# Fitting a minibinder to a G39P helicase inhibitor domain

A leucine on one of the target's helices sits at the centre of this site, with the binder's side chains gathered around it. The target is Replicative helicase inhibitor G39P N-terminal domain-containing protein, and the binder is a 67-residue minibinder built from helices and strands. Every structure here is predicted, and every verdict on binding is computed from those structures, not measured.

Target sequence: MTHKEMSEIFAVMLLAYPNAEVFKGGIAKLGPTINLWVTCLPEIDFWTGQQAVVKLVRECKFPPTIAEFKEKAEKVQAEVRARIDQAWNYLKLDMDFGKTPEEAVARLSEGTDIRRVIETMGGPSRLIATGERTFGDGTVKTYEYYNYDGFKSAYETIIRQTSALNSGPRKAVGPGMKQIGGKT

Starting binder: MSLEEVIELGKARFRRQFGPDASISIRKEGDLYRVTIYDKDGNELVVEYDENSLSFQLFLAIIEDAQ

The predicted pose of the binder on its target:
């Protein structure tokens, strides 16, 4: 994540952990600390970091170390993988038992956001992909396989369009303070 | 709550947490909210939140909490 994105997270932590000694040294010292965290955490994107700070504020009394923030971020990543894998296992099971991709999607998409995931992929038929293998004699054969990687990538895209995996504060969502305190 | 009301709560929270000279300012600039945090020594942290950012939602929720 970028320095700008990490600064958004640090401003939250400054409010949430008012007695933290790291913040009592003043704001002038936060810049280097933010840069250190950006450098140490290249594998954590902004959306994941936002989910991680929500978990930290809800679960922890003390400001996190880099390692503790990373741990919460890794928990978010594990929860994302589990959600994707659960949905995939339902689709795969249906298709293993003879349902078409269209039938499997129709059954699973009831009451879920799977329709958006499938639209991002380009339709239910994209759950099955085609590959080619060239043999030692130069023969080329095509084969079909389940496109888990395509499904996972599309689902990760859709998940990153949500504001939270769990219920977060919804009062702050929107174009202005009036949406927090009143009318839409 | 109006933006002015949130700002006044934020100022009161910052003074309680960081001393009487600490403060906060929030200004809508197009689709962004520019948050400026002042410490007791006059140093600034400037953060620009996208209006739909989860970080901004959490930031405002902490201010509105009566802790």
């Amino acid at each position: 994540m970028t320095h700008k994105e990490m600064s958004e997270i640090f401003a939250v932590m400054l409010l949430a952990y008012p007695n933290a000694e790291v913040f009592k040294g003043g704001i002038a010292k936060l810049g280097p600390t933010i840069n250190l965290w950006v450098t140490c955490l290249p594998e954590i994107d902004f959306w994941t970091g936002q989910q991680a700070v929500v978990k930290l504020v809800r679960e922890c009394k003390f400001p996190p170390t880099i390692a503790e923030f990373k741990e919460k971020a890794e928990k978010v990543q594990a929860e994302v993988r589990a959600r994707i894998d659960q949905a995939w296992n339902y689709l795969k099971l249906d298709m293993d038992f003879g349902k078409t991709p269209e039938e499997a999607v129709a059954r699973l998409s009831e009451g879920t956001d799977i329709r958006r995931v499938i639209e991002t992929m380009g339709g239910p038929s994209r759950l099955i992909a085609t590959g080619e293998r060239t043999f030692g004699d130069g023969t080329v054969k095509t084969y079909e396989y389940y496109n888990y990687d395509g499904f996972k990538s599309a689902y990760e895209t859709i998940i990153r369009q949500t504001s939270a995996l769990n219920s977060g504060p919804r009062k702050a969502v929107g174009p202005g303070m009036k949406q927090i305190g009143g009318k839409t | 709550m109006s933006l002015e009301e949130v700002i006044e709560l934020g100022k009161a929270r910052f003074r309680r947490q960081f001393g009487p000279d600490a403060s906060i300012s929030i200004r809508k600039e197009g689709d962004l909210y520019r948050v400026t945090i002042y410490d007791k020594d006059g140093n600034e942290l400037v953060v620009e939140y996208d209006e739909n950012s989860l970080s901004f939602q959490l930031f405002l929720a902490i201010i509105e909490d009566a802790q």

That leucine is the target's Leu15. At the start, both binder helices meet it, while the binder's strands lie against target Ser7, Glu8, Leu14 and Ile27. Every swap is made in the binder, and each trial is compared with the best design so far.

## 1. Ser55Leu

Q: Ser55, in the binder's second helix, hydrogen-bonds to target Gln50. What happens with Ser55Leu?

A: The swap brings a predicted gain and is kept. Leucine gives up the hydrogen bond but nestles among target Glu8, Ile9, Val12, Phe46 and Gln50, while binder Ile37 and Leu45 pick up target Ala11. Filling this largely greasy patch is probably worth more than the polar contact.

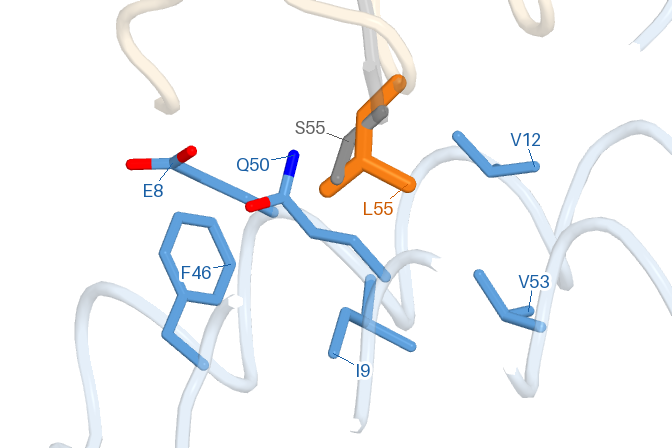
Ser55Leu, with the old side chain gray, the new one orange, and target Glu8, Ile9, Val12, Phe46, Gln50 and Val53 blue. Throughout, dashed lines are the polar contacts of just the one model drawn; the description keeps to bonds found in a majority of the models.

## 2. Tyr49Leu

Q: Tyr49, on the third strand, rests against target Glu8 and hydrogen-bonds to its backbone. How does Tyr49Leu fare?

A: It ranks far worse. Leucine still touches Glu8 but has no hydroxyl to offer, and binder Phe59 loses contact with target Ala11. Tyrosine's reach and hydrogen bond may both matter.

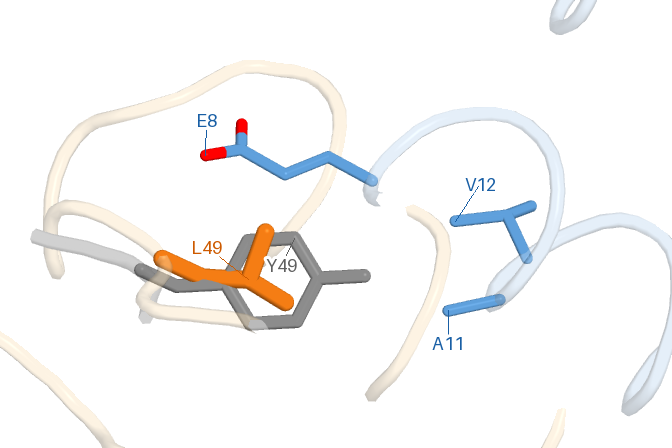
Tyr49Leu beside target Glu8, Ala11 and Val12.

## 3. Phe14Pro

Q: Phe14, in the first helix, leans on target Leu15. What does Phe14Pro do?

A: The variant comes out behind in the prediction. Proline makes no lasting contact and the binder shifts, with its Phe18 reaching Leu15 and its Gln17 leaving target Pro18. Besides removing the ring, proline probably strains the helix, since it cannot donate a backbone hydrogen bond.

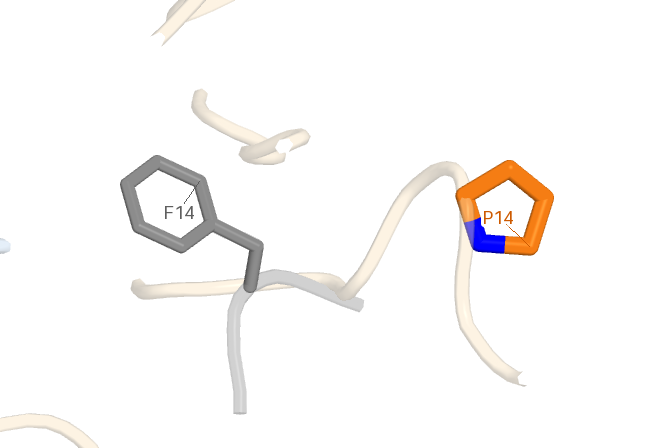
Phe14Pro, with the old binder overlaid on the new pose and no target residue near enough to draw.

## 4. Leu45Ser

Q: Leu45, on the third strand, touches target Ala11 and Ile27. Where does Leu45Ser land?

A: This is a large predicted loss. The binder can no longer be placed reliably, so its new contacts are unknown. A small, polar serine likely leaves these nonpolar target residues poorly covered.

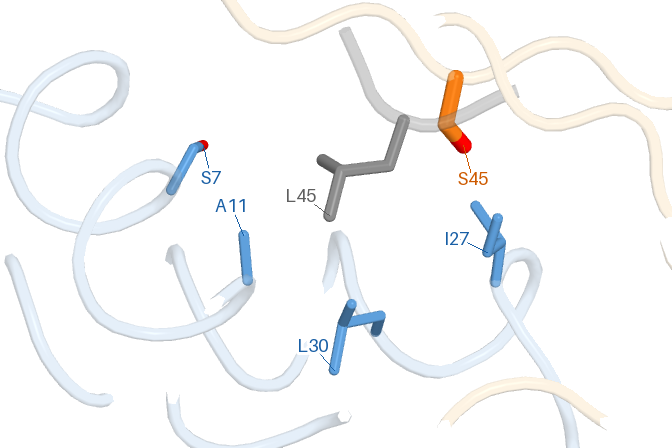
Leu45Ser overlaid on the earlier design's pose, with target Ser7, Ala11, Ile27 and Leu30.

## 5. Phe59His

Q: Phe59, in the second helix, lies across target Ala11, Val12 and Leu15. What follows from Phe59His?

A: The design ranks far worse, and its position on the target becomes uncertain. Histidine is also a flat ring, but its nitrogens need polar partners, which this hydrocarbon surface presumably fails to supply.

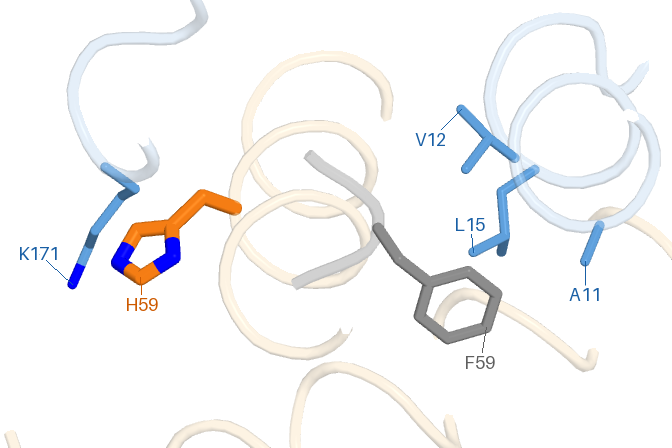
Phe59His overlaid on the earlier design's pose, with target Ala11, Val12, Leu15 and Lys171.

## 6. Phe18Pro

Q: Phe18, in the first helix, only grazes target Leu14 at this stage. How does Phe18Pro compare?

A: It comes out far behind in the prediction. Proline finds no consistent target partner. Losing so light a contact hardly explains the drop, which suggests damage to the binder's helix or internal packing.

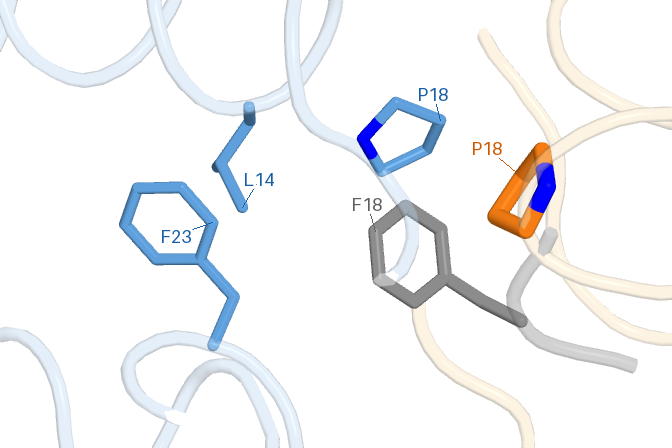
Phe18Pro near target Leu14, Pro18 and Phe23.

## 7. Asp39Val

Q: Asp39, on the second strand, touches target Ile27 and hydrogen-bonds to its backbone. What is the effect of Asp39Val?

A: The ranking is about the same, so aspartate stays. Valine sits against target Gly26 and Ile27, while binder Ile37 loses touch with Ile27. The new packing may roughly offset what is given up.

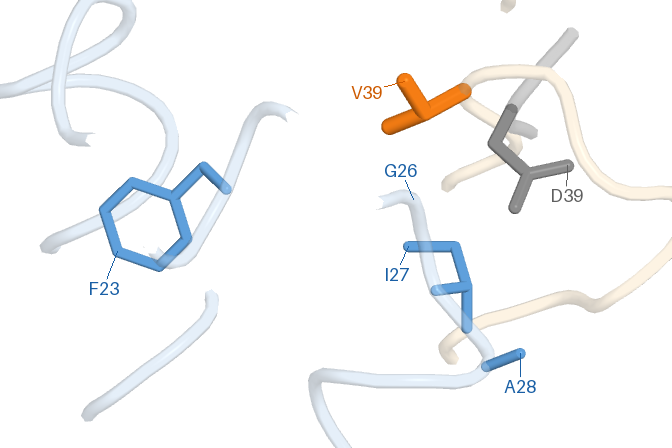
Asp39Val with target Phe23, Gly26, Ile27 and Ala28.

## 8. Ile37Leu

Q: Ile37, also on the second strand, contacts target Ala11, Leu14 and Ile27. What comes of moving its branch point with Ile37Leu?

A: The variant ranks better and becomes the best design so far. Leucine retains only the Ala11 contact, so the contacts do not explain the gain. Its shape may simply fit with less strain.

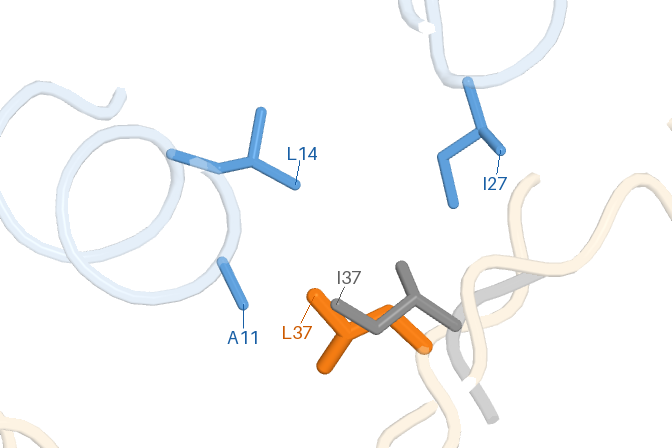
Ile37Leu beside target Ala11, Leu14 and Ile27.

## 9. Ile62Asn

Q: Ile62, in the second helix, covers target Leu15 and Ala16. How does the design respond to Ile62Asn?

A: The result is a predicted loss. Asparagine touches the same residues, though the pose moves and binder Phe14 gains contact with Leu15. An amide is probably costly to shield from water against these nonpolar side chains.

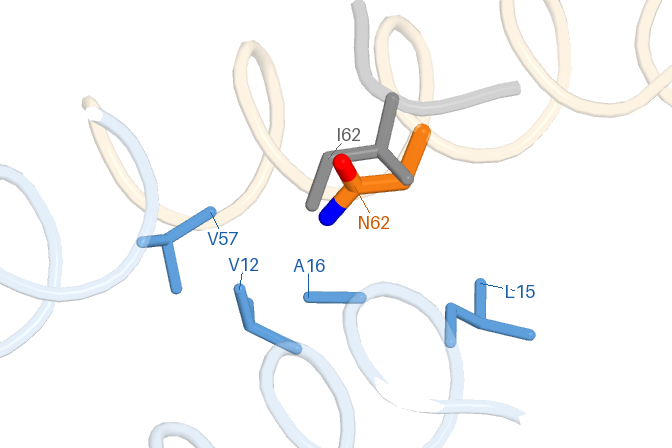
Ile62Asn with target Val12, Leu15, Ala16 and Val57.

## 10. Phe18Leu

Q: In the best design so far, Phe18 rests on target Leu14 and Gly26. What does Phe18Leu change?

A: The prediction is essentially level, and the swap is not kept. Leucine holds those contacts and adds target Ile27. As the binder shifts, its first helix gains contacts with target Leu15, Asn19 and Phe23, while its Leu37 and Leu45 lose theirs. The changes appear to cancel.

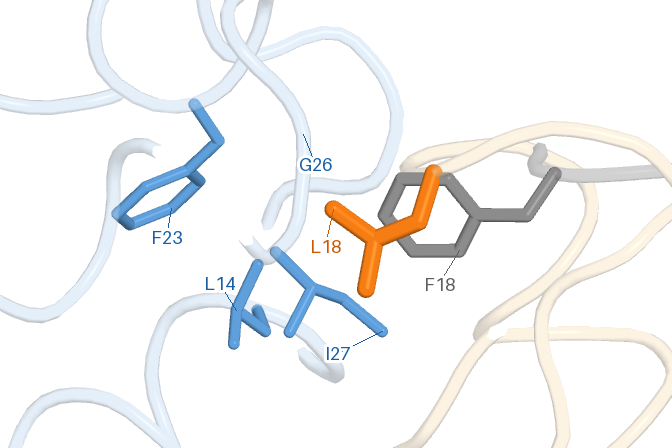
Phe18Leu among target Leu14, Phe23, Gly26 and Ile27.

## 11. Asn52Tyr

Q: Asn52, in the loop before the second helix, just brushes target Ser163. How does Asn52Tyr turn out?

A: It ranks far worse, with no dependable placement on the target. The old contact offers little explanation. Asparagine often supports tight turns, so a bulky tyrosine may upset the loop.

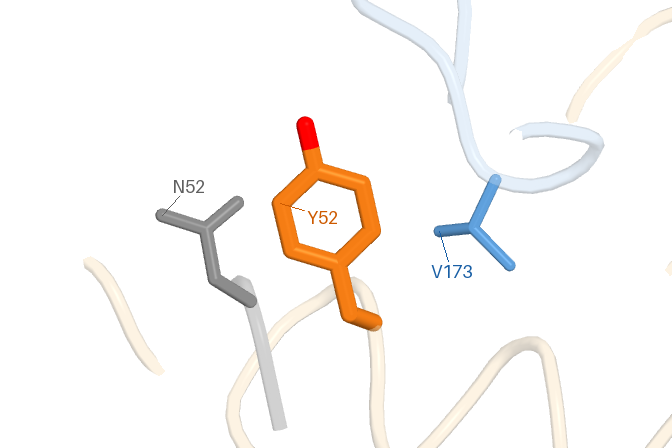
Asn52Tyr overlaid on the earlier design's pose, with target Val173.

## 12. Leu3Met/Leu37Ala

Q: Leu3, in the first helix, touches target Met177, and Leu37 touches target Ala11. What happens with Leu3Met/Leu37Ala?

A: Together they bring a large predicted loss. Met3 has no regular target contact, and Ala37 only skims target Ile27. Alanine may leave a hollow at the interface, but neither swap is tested alone.

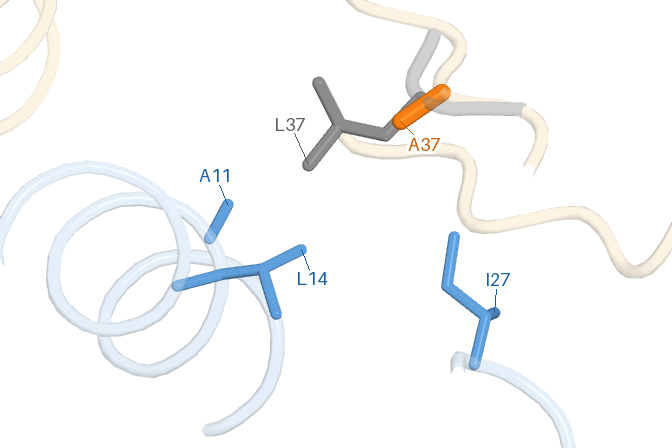
Leu37Ala with target Ala11, Leu14 and Ile27.

## 13. Leu58Ile

Q: Leu58, in the second helix, meets target Val12, Val54 and Val57. Where does Leu58Ile rank?

A: It roughly ties with the best design so far, and leucine stays. Isoleucine keeps only the Val54 contact, which suggests some freedom in the shape of this nonpolar side chain.

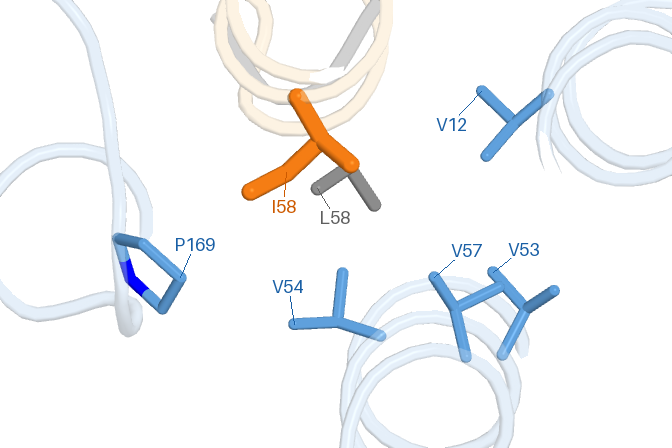
Leu58Ile near target Val12, Val53, Val54, Val57 and Pro169.

## 14. Val47Ile/Tyr49Ile

Q: On the third strand, Val47 contacts target Ser7, Glu8 and Ala11, while Tyr49 hydrogen-bonds to the Glu8 backbone. What does Val47Ile/Tyr49Ile do?

A: The pair falls far behind in the prediction, and no trustworthy pose emerges. Losing tyrosine is a plausible cause, given trial 2, although extra bulk at position 47 could contribute.

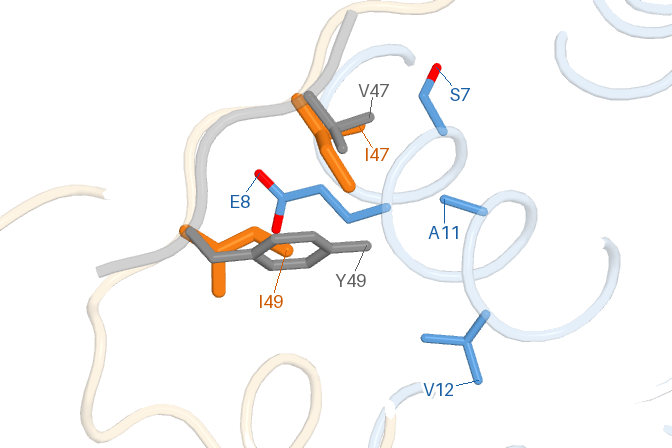
Val47Ile/Tyr49Ile with target Ser7, Glu8, Ala11 and Val12.

## 15. Leu60Tyr

Q: Leu60, in the second helix, has no persistent contact with the target. How does Leu60Tyr fare?

A: The predicted loss is large. Tyrosine reaches target Glu8, but the binder changes position. The bigger ring may disturb the packing that holds the helix against the binder's strands.

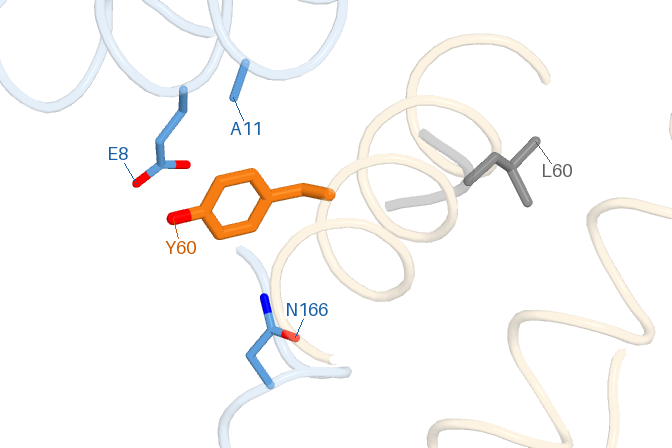
Leu60Tyr, with the old binder overlaid on the new pose, near target Glu8, Ala11 and Asn166.

## 16. Ile24Glu

Q: Ile24, on the first strand, makes glancing contact with target Leu15. What comes of Ile24Glu?

A: This variant ranks far worse. Glutamate settles on no target residue, the pose moves, and binder Leu37 parts from target Ala11. A charge is probably unwelcome so close to the binder's core and the greasy interface.

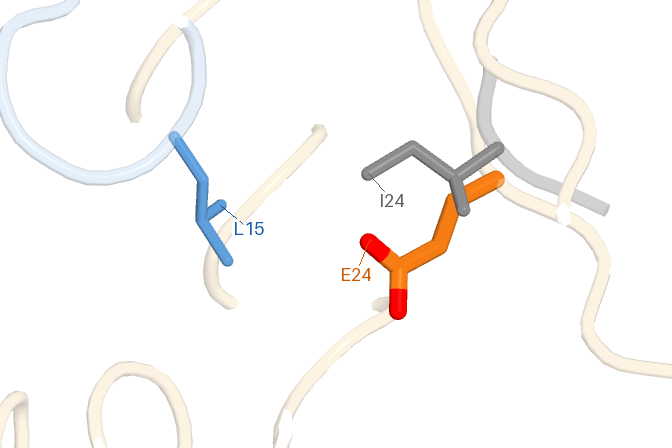
Ile24Glu beside target Leu15.

## 17. Arg13Lys/Phe18Tyr

Q: In the first helix, Arg13 hydrogen-bonds to the backbone of target Leu15 and touches both it and Pro18, while Phe18 meets target Leu14 and Gly26. How does Arg13Lys/Phe18Tyr compare?

A: It comes out ahead in the prediction, and both swaps are kept. Lysine preserves the Leu15 interactions, and tyrosine lies against Leu14 and adds a hydrogen bond to its backbone. The pose shifts, bringing binder Leu37 onto Leu14 too. The new bond is a plausible contributor, but neither swap can be credited alone.

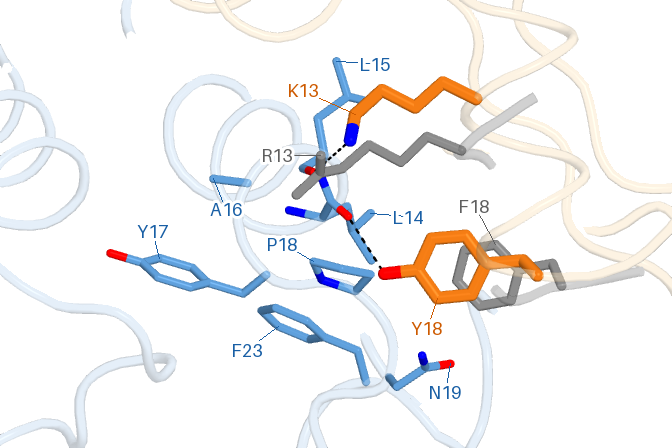
Arg13Lys/Phe18Tyr with target Leu14, Leu15, Ala16, Tyr17, Pro18, Asn19 and Phe23.

## What this target wants

The best design overall carries Arg13Lys/Phe18Tyr/Ile37Leu/Ser55Leu. It ranks far better than the start, and its interface is predicted with confidence.

Final binder: MSLEEVIELGKAKFRRQYGPDASISIRKEGDLYRVTLYDKDGNELVVEYDENSLLFQLFLAIIEDAQ

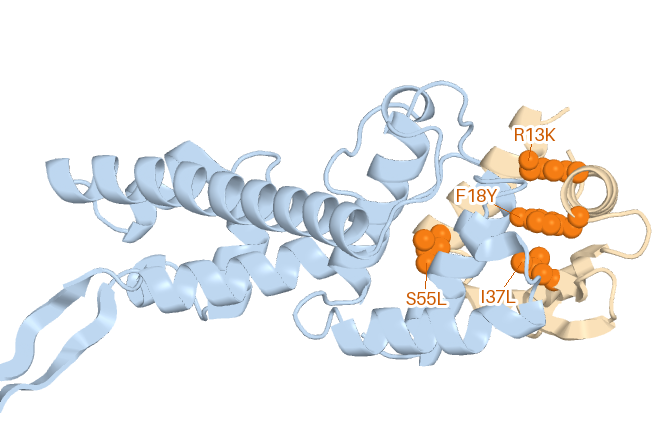
The whole final complex, with the target pale blue, the binder pale orange, and side chains that differ from the start as orange spheres.

The predictions favor a nonpolar cover over target Ala11, Val12, Leu15 and Ala16. The binder's second helix supplies much of it through Leu55, Phe59 and Ile62, each of which ranks better than the polar alternative, while position 58 accepts leucine or isoleucine. On the strands, leucines at 37 and 45 extend the cover toward target Leu14 and Ile27.

Around that patch, the favored design hydrogen-bonds to the target's backbone: binder Tyr49 to Glu8, binder Lys13 to Leu15, and binder Gln17 and Tyr18 to Leu14. Tyr49 looks especially worth keeping, whereas binder Asp39 can trade its bond for packing with little predicted change.

The predictions argue against proline at 14 or 18, polar replacements in the nonpolar cover, a negative charge at 24, and tyrosine at 52 or 60. Even positions that scarcely meet the target deserve care, probably because they hold the binding surface in shape.